The target was a helix-turn-helix protein from an unclassified Rickettsia.

Target sequence: MTLPKKIQQFLYKKLFQLKLTRKAFAQECGLPYTSLINLINATQTNPALNSLLKIANYLNCSIDEIVGRKKYVLKKANEIIQFQNLTIDDYNTNLRNFIYNKMQQHNLPAYKLGLNIGFSAAVIDNFVNQNRKNIQTNLGIAPIVALADYFAISVDEMIGRISRKP

Starting minibinder sequence: QEDDESDMEEMFMDFIMYIATADDVSPEAKKAIIEELLKSHEEDGLYDKFSEFASKLMRYAKDKKKQ

Predicted starting complex, target first:
Amino acid sequence: MTLPKKIQQFLYKKLFQLKLTRKAFAQECGLPYTSLINLINATQTNPALNSLLKIANYLNCSIDEIVGRKKYVLKKANEIIQFQNLTIDDYNTNLRNFIYNKMQQHNLPAYKLGLNIGFSAAVIDNFVNQNRKNIQTNLGIAPIVALADYFAISVDEMIGRISRKP
Amino acid sequence: QEDDESDMEEMFMDFIMYIATADDVSPEAKKAIIEELLKSHEEDGLYDKFSEFASKLMRYAKDKKKQ
């Protein structure tokens, strides 16, 4: 099942469970109605992280739940999982730091990582090494999920959204 | 709200789409459930009862498939 269709399946399930119209769900998330419709129609192959963050914050759920990554859904019977509510710029900074650390740890250049996750040689390099005025300030969800699969980690942990109870 | 019946039709169609997009129910079971819900909706339009009924049918179909 494709990534856009996994998101679609999640959204239909939540509309059903919460008994909400699309309009009401978008209003509760703080998401533009047209942005929600594009996610429901599964027309975006690479949706924005910020759109999924708005949904995840409203539902108090992981990004992995939204994208159908069941293995990495954080389920703890006796633990409280809290999500940090950071800015998109903070999440992107956390993600860049994670990628830099993994590249150093594995002696892995950016172009190889890009190819290894099934994307072009430039995708990771333009995000982590390129500082030319926001040409690649954001990754979309597709390469983010591919990175999370490659490093066997939850998306929320990779972007620094998880806060452990002290 | 001014379009309450239109909102209820949208919610019903979204119920149908939830069933149609489920990945843990056979295509044959989905088709049977959707046909039954469409017939019931044409007669009554009782969305809360349809939601509860649909949930029971989906759970039953999932349990049968996993056996």

Nothing was measured in the laboratory, and all structures and outcomes were computational predictions.

T21L was expected to improve binding. In the binder's first helix, T21 had rested against target Y12 and formed a backbone hydrogen bond with target Q9. Leucine preserved both interactions and also reached target Q8, suggesting that a larger nonpolar side chain covered this surface more fully. Elsewhere, binder S51 took up a contact with target K19 as binder M11 lost one, and binder D23 left target M1. This mutant became the parent sequence.

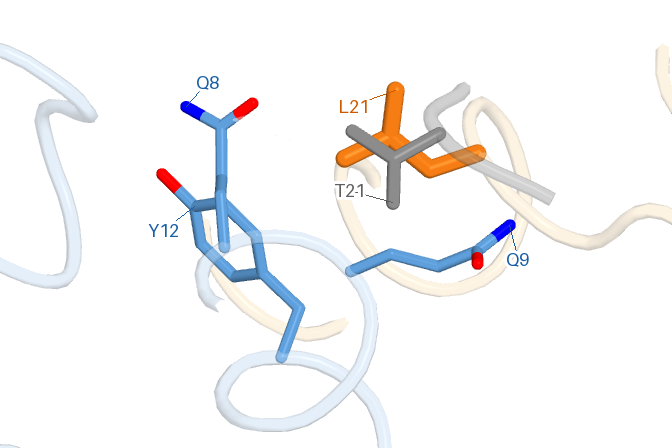
T21L beside target Q8, Q9 and Y12, with the old side chain in gray, the new one in orange and target residues in blue. Each close-up shows one of several predicted models, with close polar atoms joined by dashes; only those that persist from model to model count as bonds in the text.

The binder bearing D7E+S51Y was predicted to engage the target more tightly than the parent sequence did. In the first helix, D7 had only grazed target T21, whereas the longer glutamate hydrogen-bonded to it. In the third helix, tyrosine retained the serine's contact with target K19, added one with F16 and hydrogen-bonded to the backbone of target F16 and Q17. Binder D48 also formed a salt bridge with target K19. Greater reach may have helped at either position, but the contributions could not be separated, and both replacements were carried forward.

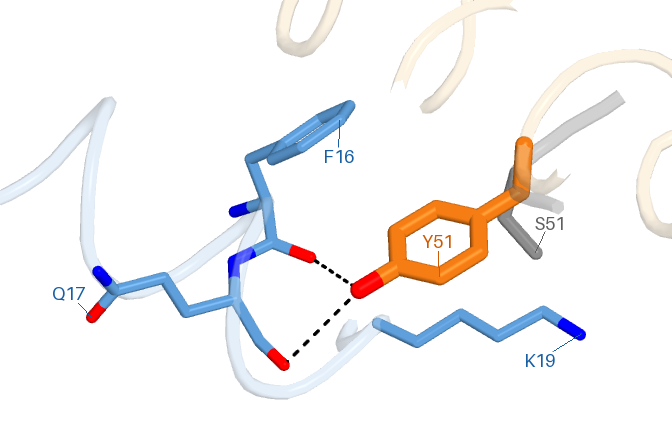
S51Y shown with target F16, Q17 and K19.

Y18H was evaluated next, and the computed effect on binding was strongly unfavorable. From the first helix, Y18 had lain against target Y12, K13 and F16, a patch of two aromatic rings and a long lysine side chain. With histidine, no reliable bound arrangement emerged. The smaller, more polar ring was probably a poorer match for this surface, and tyrosine was retained.

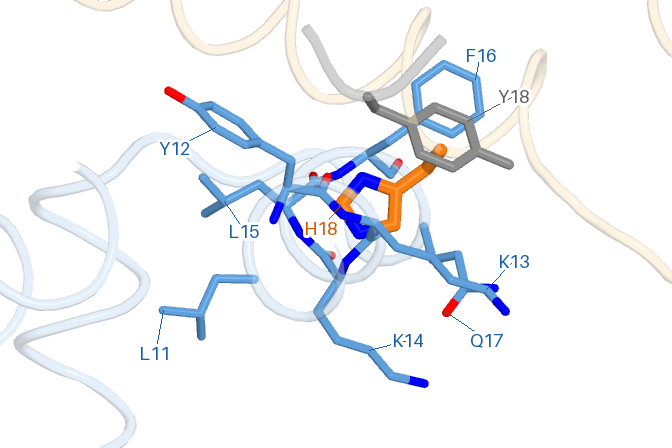
Y18H superimposed on the earlier design's pose, with target L11, Y12, K13, K14, L15, F16 and Q17.

With A22I, predicted binding fell sharply. A22, in the loop after the first helix, had lightly brushed target Q9, and isoleucine found no stable partner. More distant interactions also disappeared: binder D14 with target L15, binder D48 with target K19, and the hydrogen bond from binder Y51 to the target Q17 backbone. The bulky, branched side chain may have disturbed the loop and shifted the binder. The mutant was discarded.

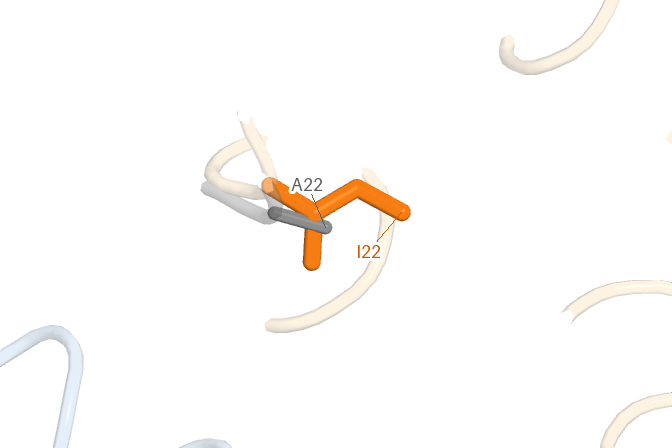
A22I, with no target residue near enough to be drawn.

F15V+E42G amounted to a predicted improvement. In the first helix, F15 had touched target F16 and K19, while valine touched only F16. Loop position 42 had no lasting target contact as either residue. Binder D14 also lost packing against target L15 and R22, and binder D48 lost its salt bridge with target K19. These losses did not explain the gain, which could not be assigned to either replacement. The pair entered the parent sequence.

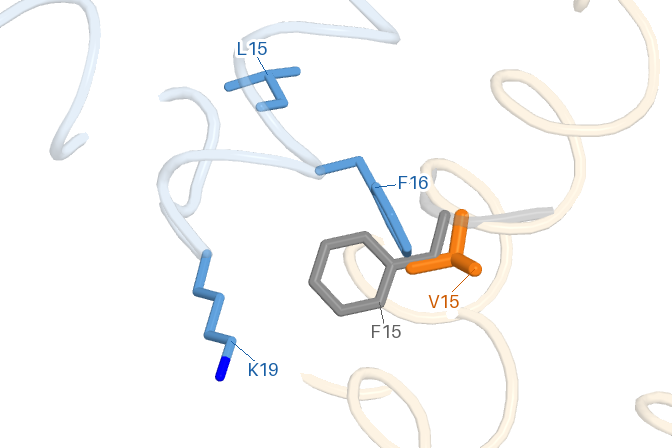
F15V shown with target L15, F16 and K19.

Against the target, Y18V+D23N made for a far worse binder in the predictions, and no dependable pose was found. Valine removed the ring that had spanned target Y12, K13 and F16. Asparagine removed the charge of loop residue D23, which in the parent sequence formed a salt bridge with target K70 and a hydrogen bond with target Q9. Either change could have been responsible, and neither was kept.

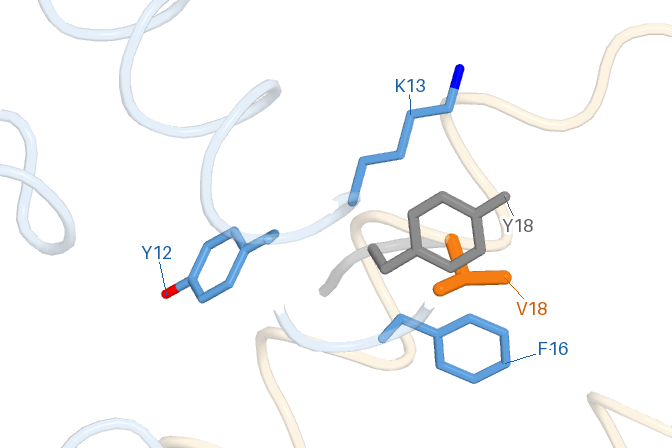
Y18V shown with target Y12, K13 and F16.

M17N was expected to weaken binding. Methionine in the first helix had packed against target Y12, and asparagine maintained that contact while adding a hydrogen bond to the same residue. The new bond evidently did not compensate, perhaps because a flexible nonpolar chain suited the aromatic ring better than a short amide, or because asparagine is less favorable in a helix. Methionine remained in place.

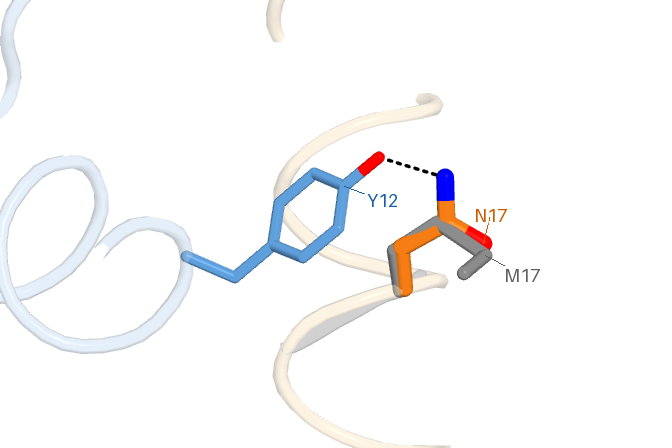
M17N beside target Y12.

The binder bearing E52A was modelled as engaging the target about as tightly as the parent sequence did. Neither residue at this third-helix position contacted the target consistently. The salt bridge between binder D23 and target K70 was absent in the mutant, which suggested that it was not essential. The replacement was not adopted.

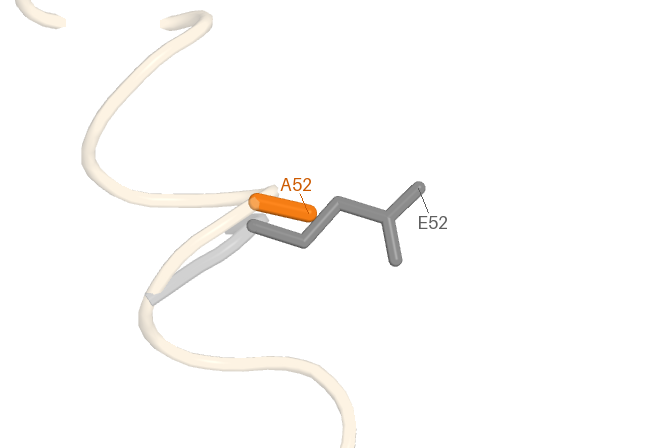
E52A, with no target residue within drawing range.

For Y51F, the computed verdict on binding was neutral. By this stage Y51 packed against target F16 and K19 without its earlier backbone hydrogen bonds, and phenylalanine made the same contacts. The ring therefore appeared to matter more than the hydroxyl group. The parent sequence kept its tyrosine.

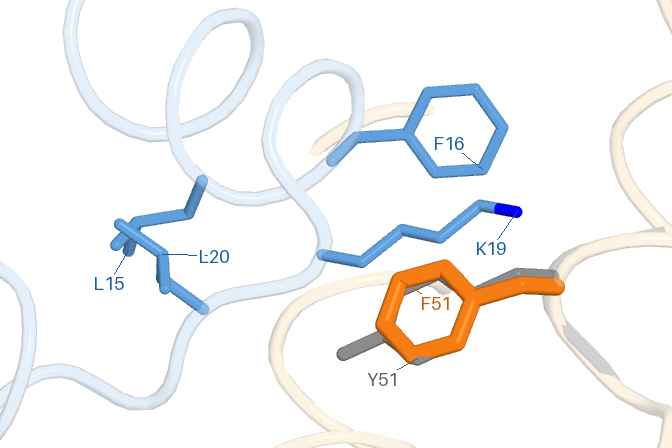
Y51F shown with target L15, F16, K19 and L20.

Under Y18H+F53L, predicted binding dropped steeply, and the binder could not be placed with confidence. F53, in the third helix, had made no persistent target contact, whereas Y18 had covered target Y12, K13 and F16. The result resembled that of Y18H alone, so leucine offered no apparent rescue, although its own effect was unknown. The pair was set aside.

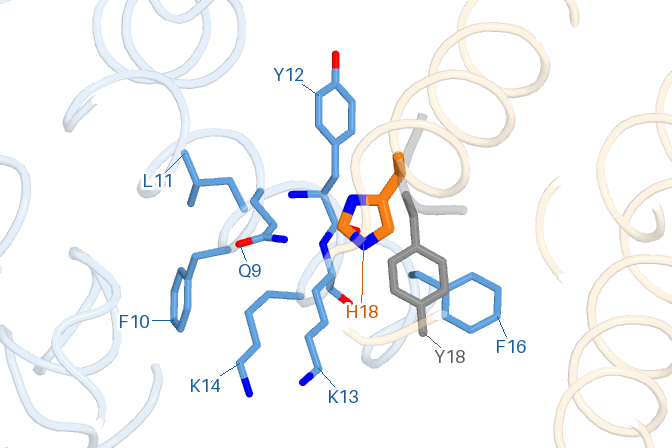
Y18H overlaid on the earlier design's pose, with target Q9, F10, L11, Y12, K13, K14 and F16.

D3H represented a gain in predicted binding. In the binder's N-terminal loop, aspartate had lacked a regular target partner. Histidine came only into glancing contact with target T21, while binder E7 ceased to pack against that residue. So small an exchange did not readily account for the improvement. The mutant became the new parent sequence.

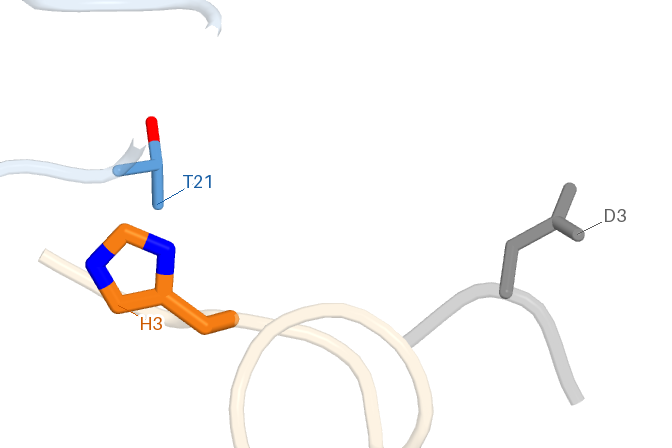
D3H near target T21, with the old binder superimposed on the new pose.

D14Y yielded a much poorer binder according to the calculations. From the first helix, D14 had both packed against target Y12 and formed a salt bridge with target R22. With tyrosine, no credible complex was obtained. The replacement removed the arginine's countercharge and introduced a large ring, so lost attraction, crowding or both may have been the cause. Aspartate was retained.

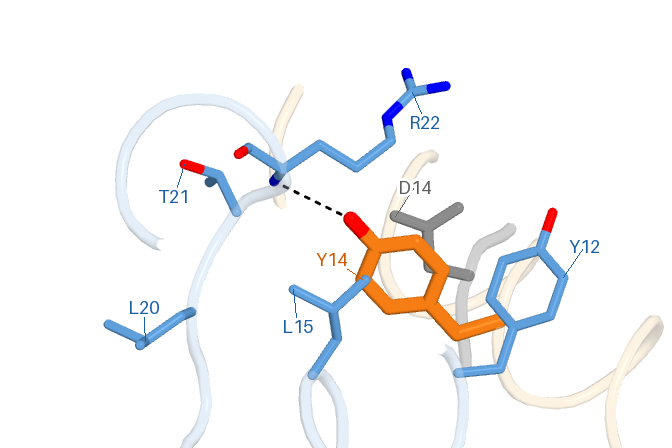
D14Y shown with target Y12, L15, L20, T21 and R22.

E36K was expected to leave binding essentially as it was. Position 36 lay in the second helix, and neither glutamate nor lysine engaged the target in any sustained way. Charge reversal was presumably tolerated because the site lay outside the interface. The parent sequence was unchanged.

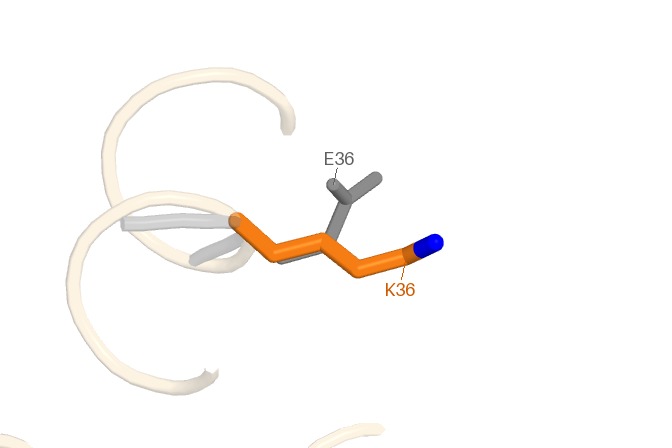
E36K, with no target residue close enough to appear.

The binder bearing Y18H+S55E was predicted to hold the target about as tightly as the parent sequence did. Here histidine kept the tyrosine's contacts with target Y12, K13 and F16. In the third helix, S55 had scarcely reached target F16, whereas glutamate packed against it and formed a salt bridge with target K19. These additions may have offset a cost of histidine, but S55E was not examined alone, and the parent sequence had changed since the earlier Y18H mutants. The pair was not carried forward.

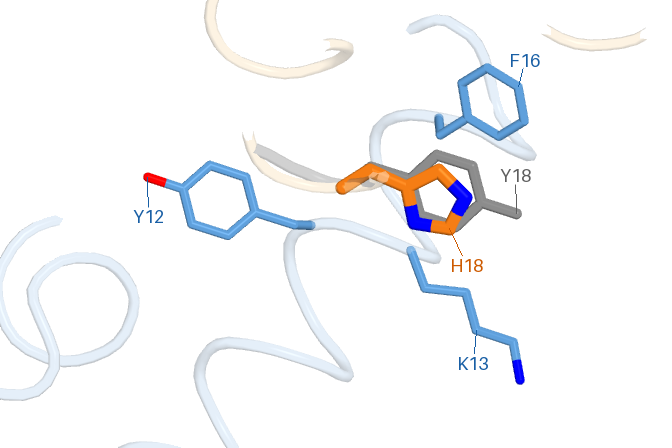
Y18H shown with target Y12, K13 and F16.

When Y51D was assessed, the predicted effect on binding was highly unfavorable. Aspartate formed a salt bridge with target K19 but gave up the tyrosine's packing against target F16 and K19. New contacts from binder E7, M11 and F50 to target T21, K19 and F16, respectively, did not make up the difference. Together with the tolerance of phenylalanine, this implied that position 51 needed a broad packing surface more than a complementary charge. The mutant was rejected.

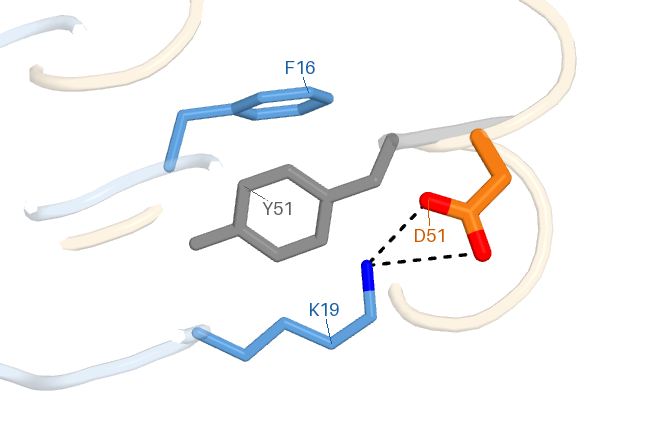
Y51D beside target F16 and K19, with the old binder overlaid on the new pose.

With V15M+Y18H, computed binding went down. Methionine touched target F16 as valine had, and histidine again met target Y12, K13 and F16. Binder E7 and M11 gained contacts with target T21 and K19, respectively. The contacts thus gave no clear reason for the decline, although poorer packing by the smaller ring would be consistent with the other Y18H mutants. Neither replacement was retained.

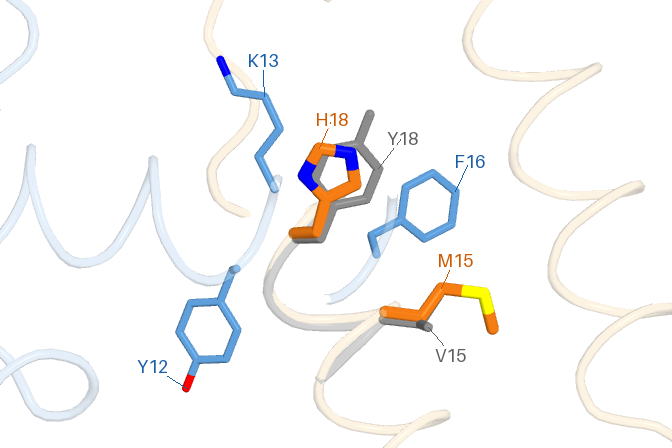
V15M+Y18H shown with target Y12, K13 and F16.

M17N+Y18H was a major setback for predicted binding and gave no trustworthy pose. In the parent sequence, both of these first-helix residues packed against target Y12, with Y18 also covering target K13 and F16. Each replacement had been unfavorable alone, and together they probably left too little nonpolar surface against this patch. The parent sequence was kept.

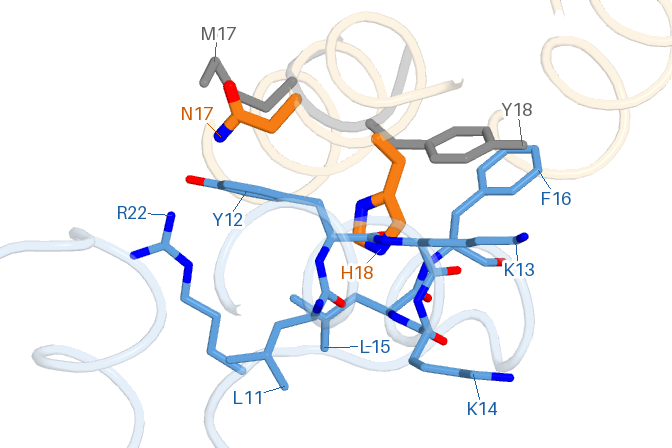
M17N+Y18H laid over the earlier design's pose, with target L11, Y12, K13, K14, L15, F16 and R22.

The best design overall carried D3H+D7E+F15V+T21L+E42G+S51Y. It was predicted to bind far better than the starting design, through a confidently modelled interface.

Final minibinder sequence: QEHDESEMEEMFMDVIMYIALADDVSPEAKKAIIEELLKSHGEDGLYDKFYEFASKLMRYAKDKKKQ

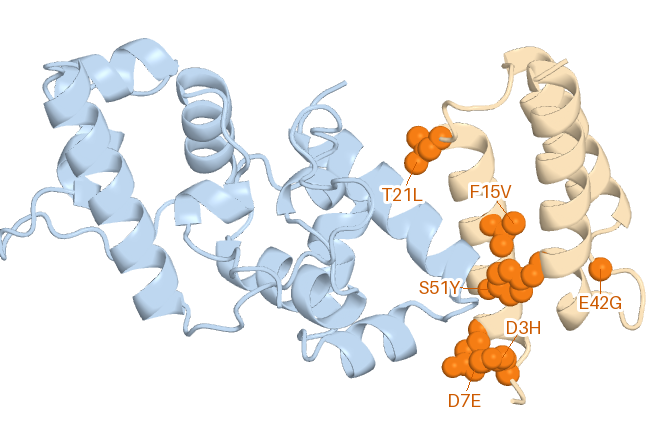
The final complex, with the target in pale blue, the binder in pale orange and side chains that differ from the start as orange spheres.

Taken together, the predictions favored a binder that covered target Y12 and F16 with nonpolar and aromatic side chains from its first and third helices. Around target Y12, they favored methionine at binder position 17, leucine at 21 and tyrosine at 18, which also reached target K13 and F16. Against target F16 and K19, they favored an aromatic ring at binder position 51, either tyrosine or phenylalanine, with the small residues V15 and A54 completing the cover of F16. At the edge of this surface, they favored aspartate at binder position 14 opposite target R22, which binder E10 also contacted, while binder M11 rested on target T21. Histidine was preferred to aspartate at binder position 3, for unclear reasons.

The predictions disfavored a bulky ring at binder position 14, isoleucine at loop position 22 and histidine at 18, which was tolerated only alongside S55E. They also disfavored short polar residues at 17 and 51, even when these gained a hydrogen bond or salt bridge. Binder positions 36 and 52, which lacked stable target contacts, accepted the replacements tried with little predicted effect.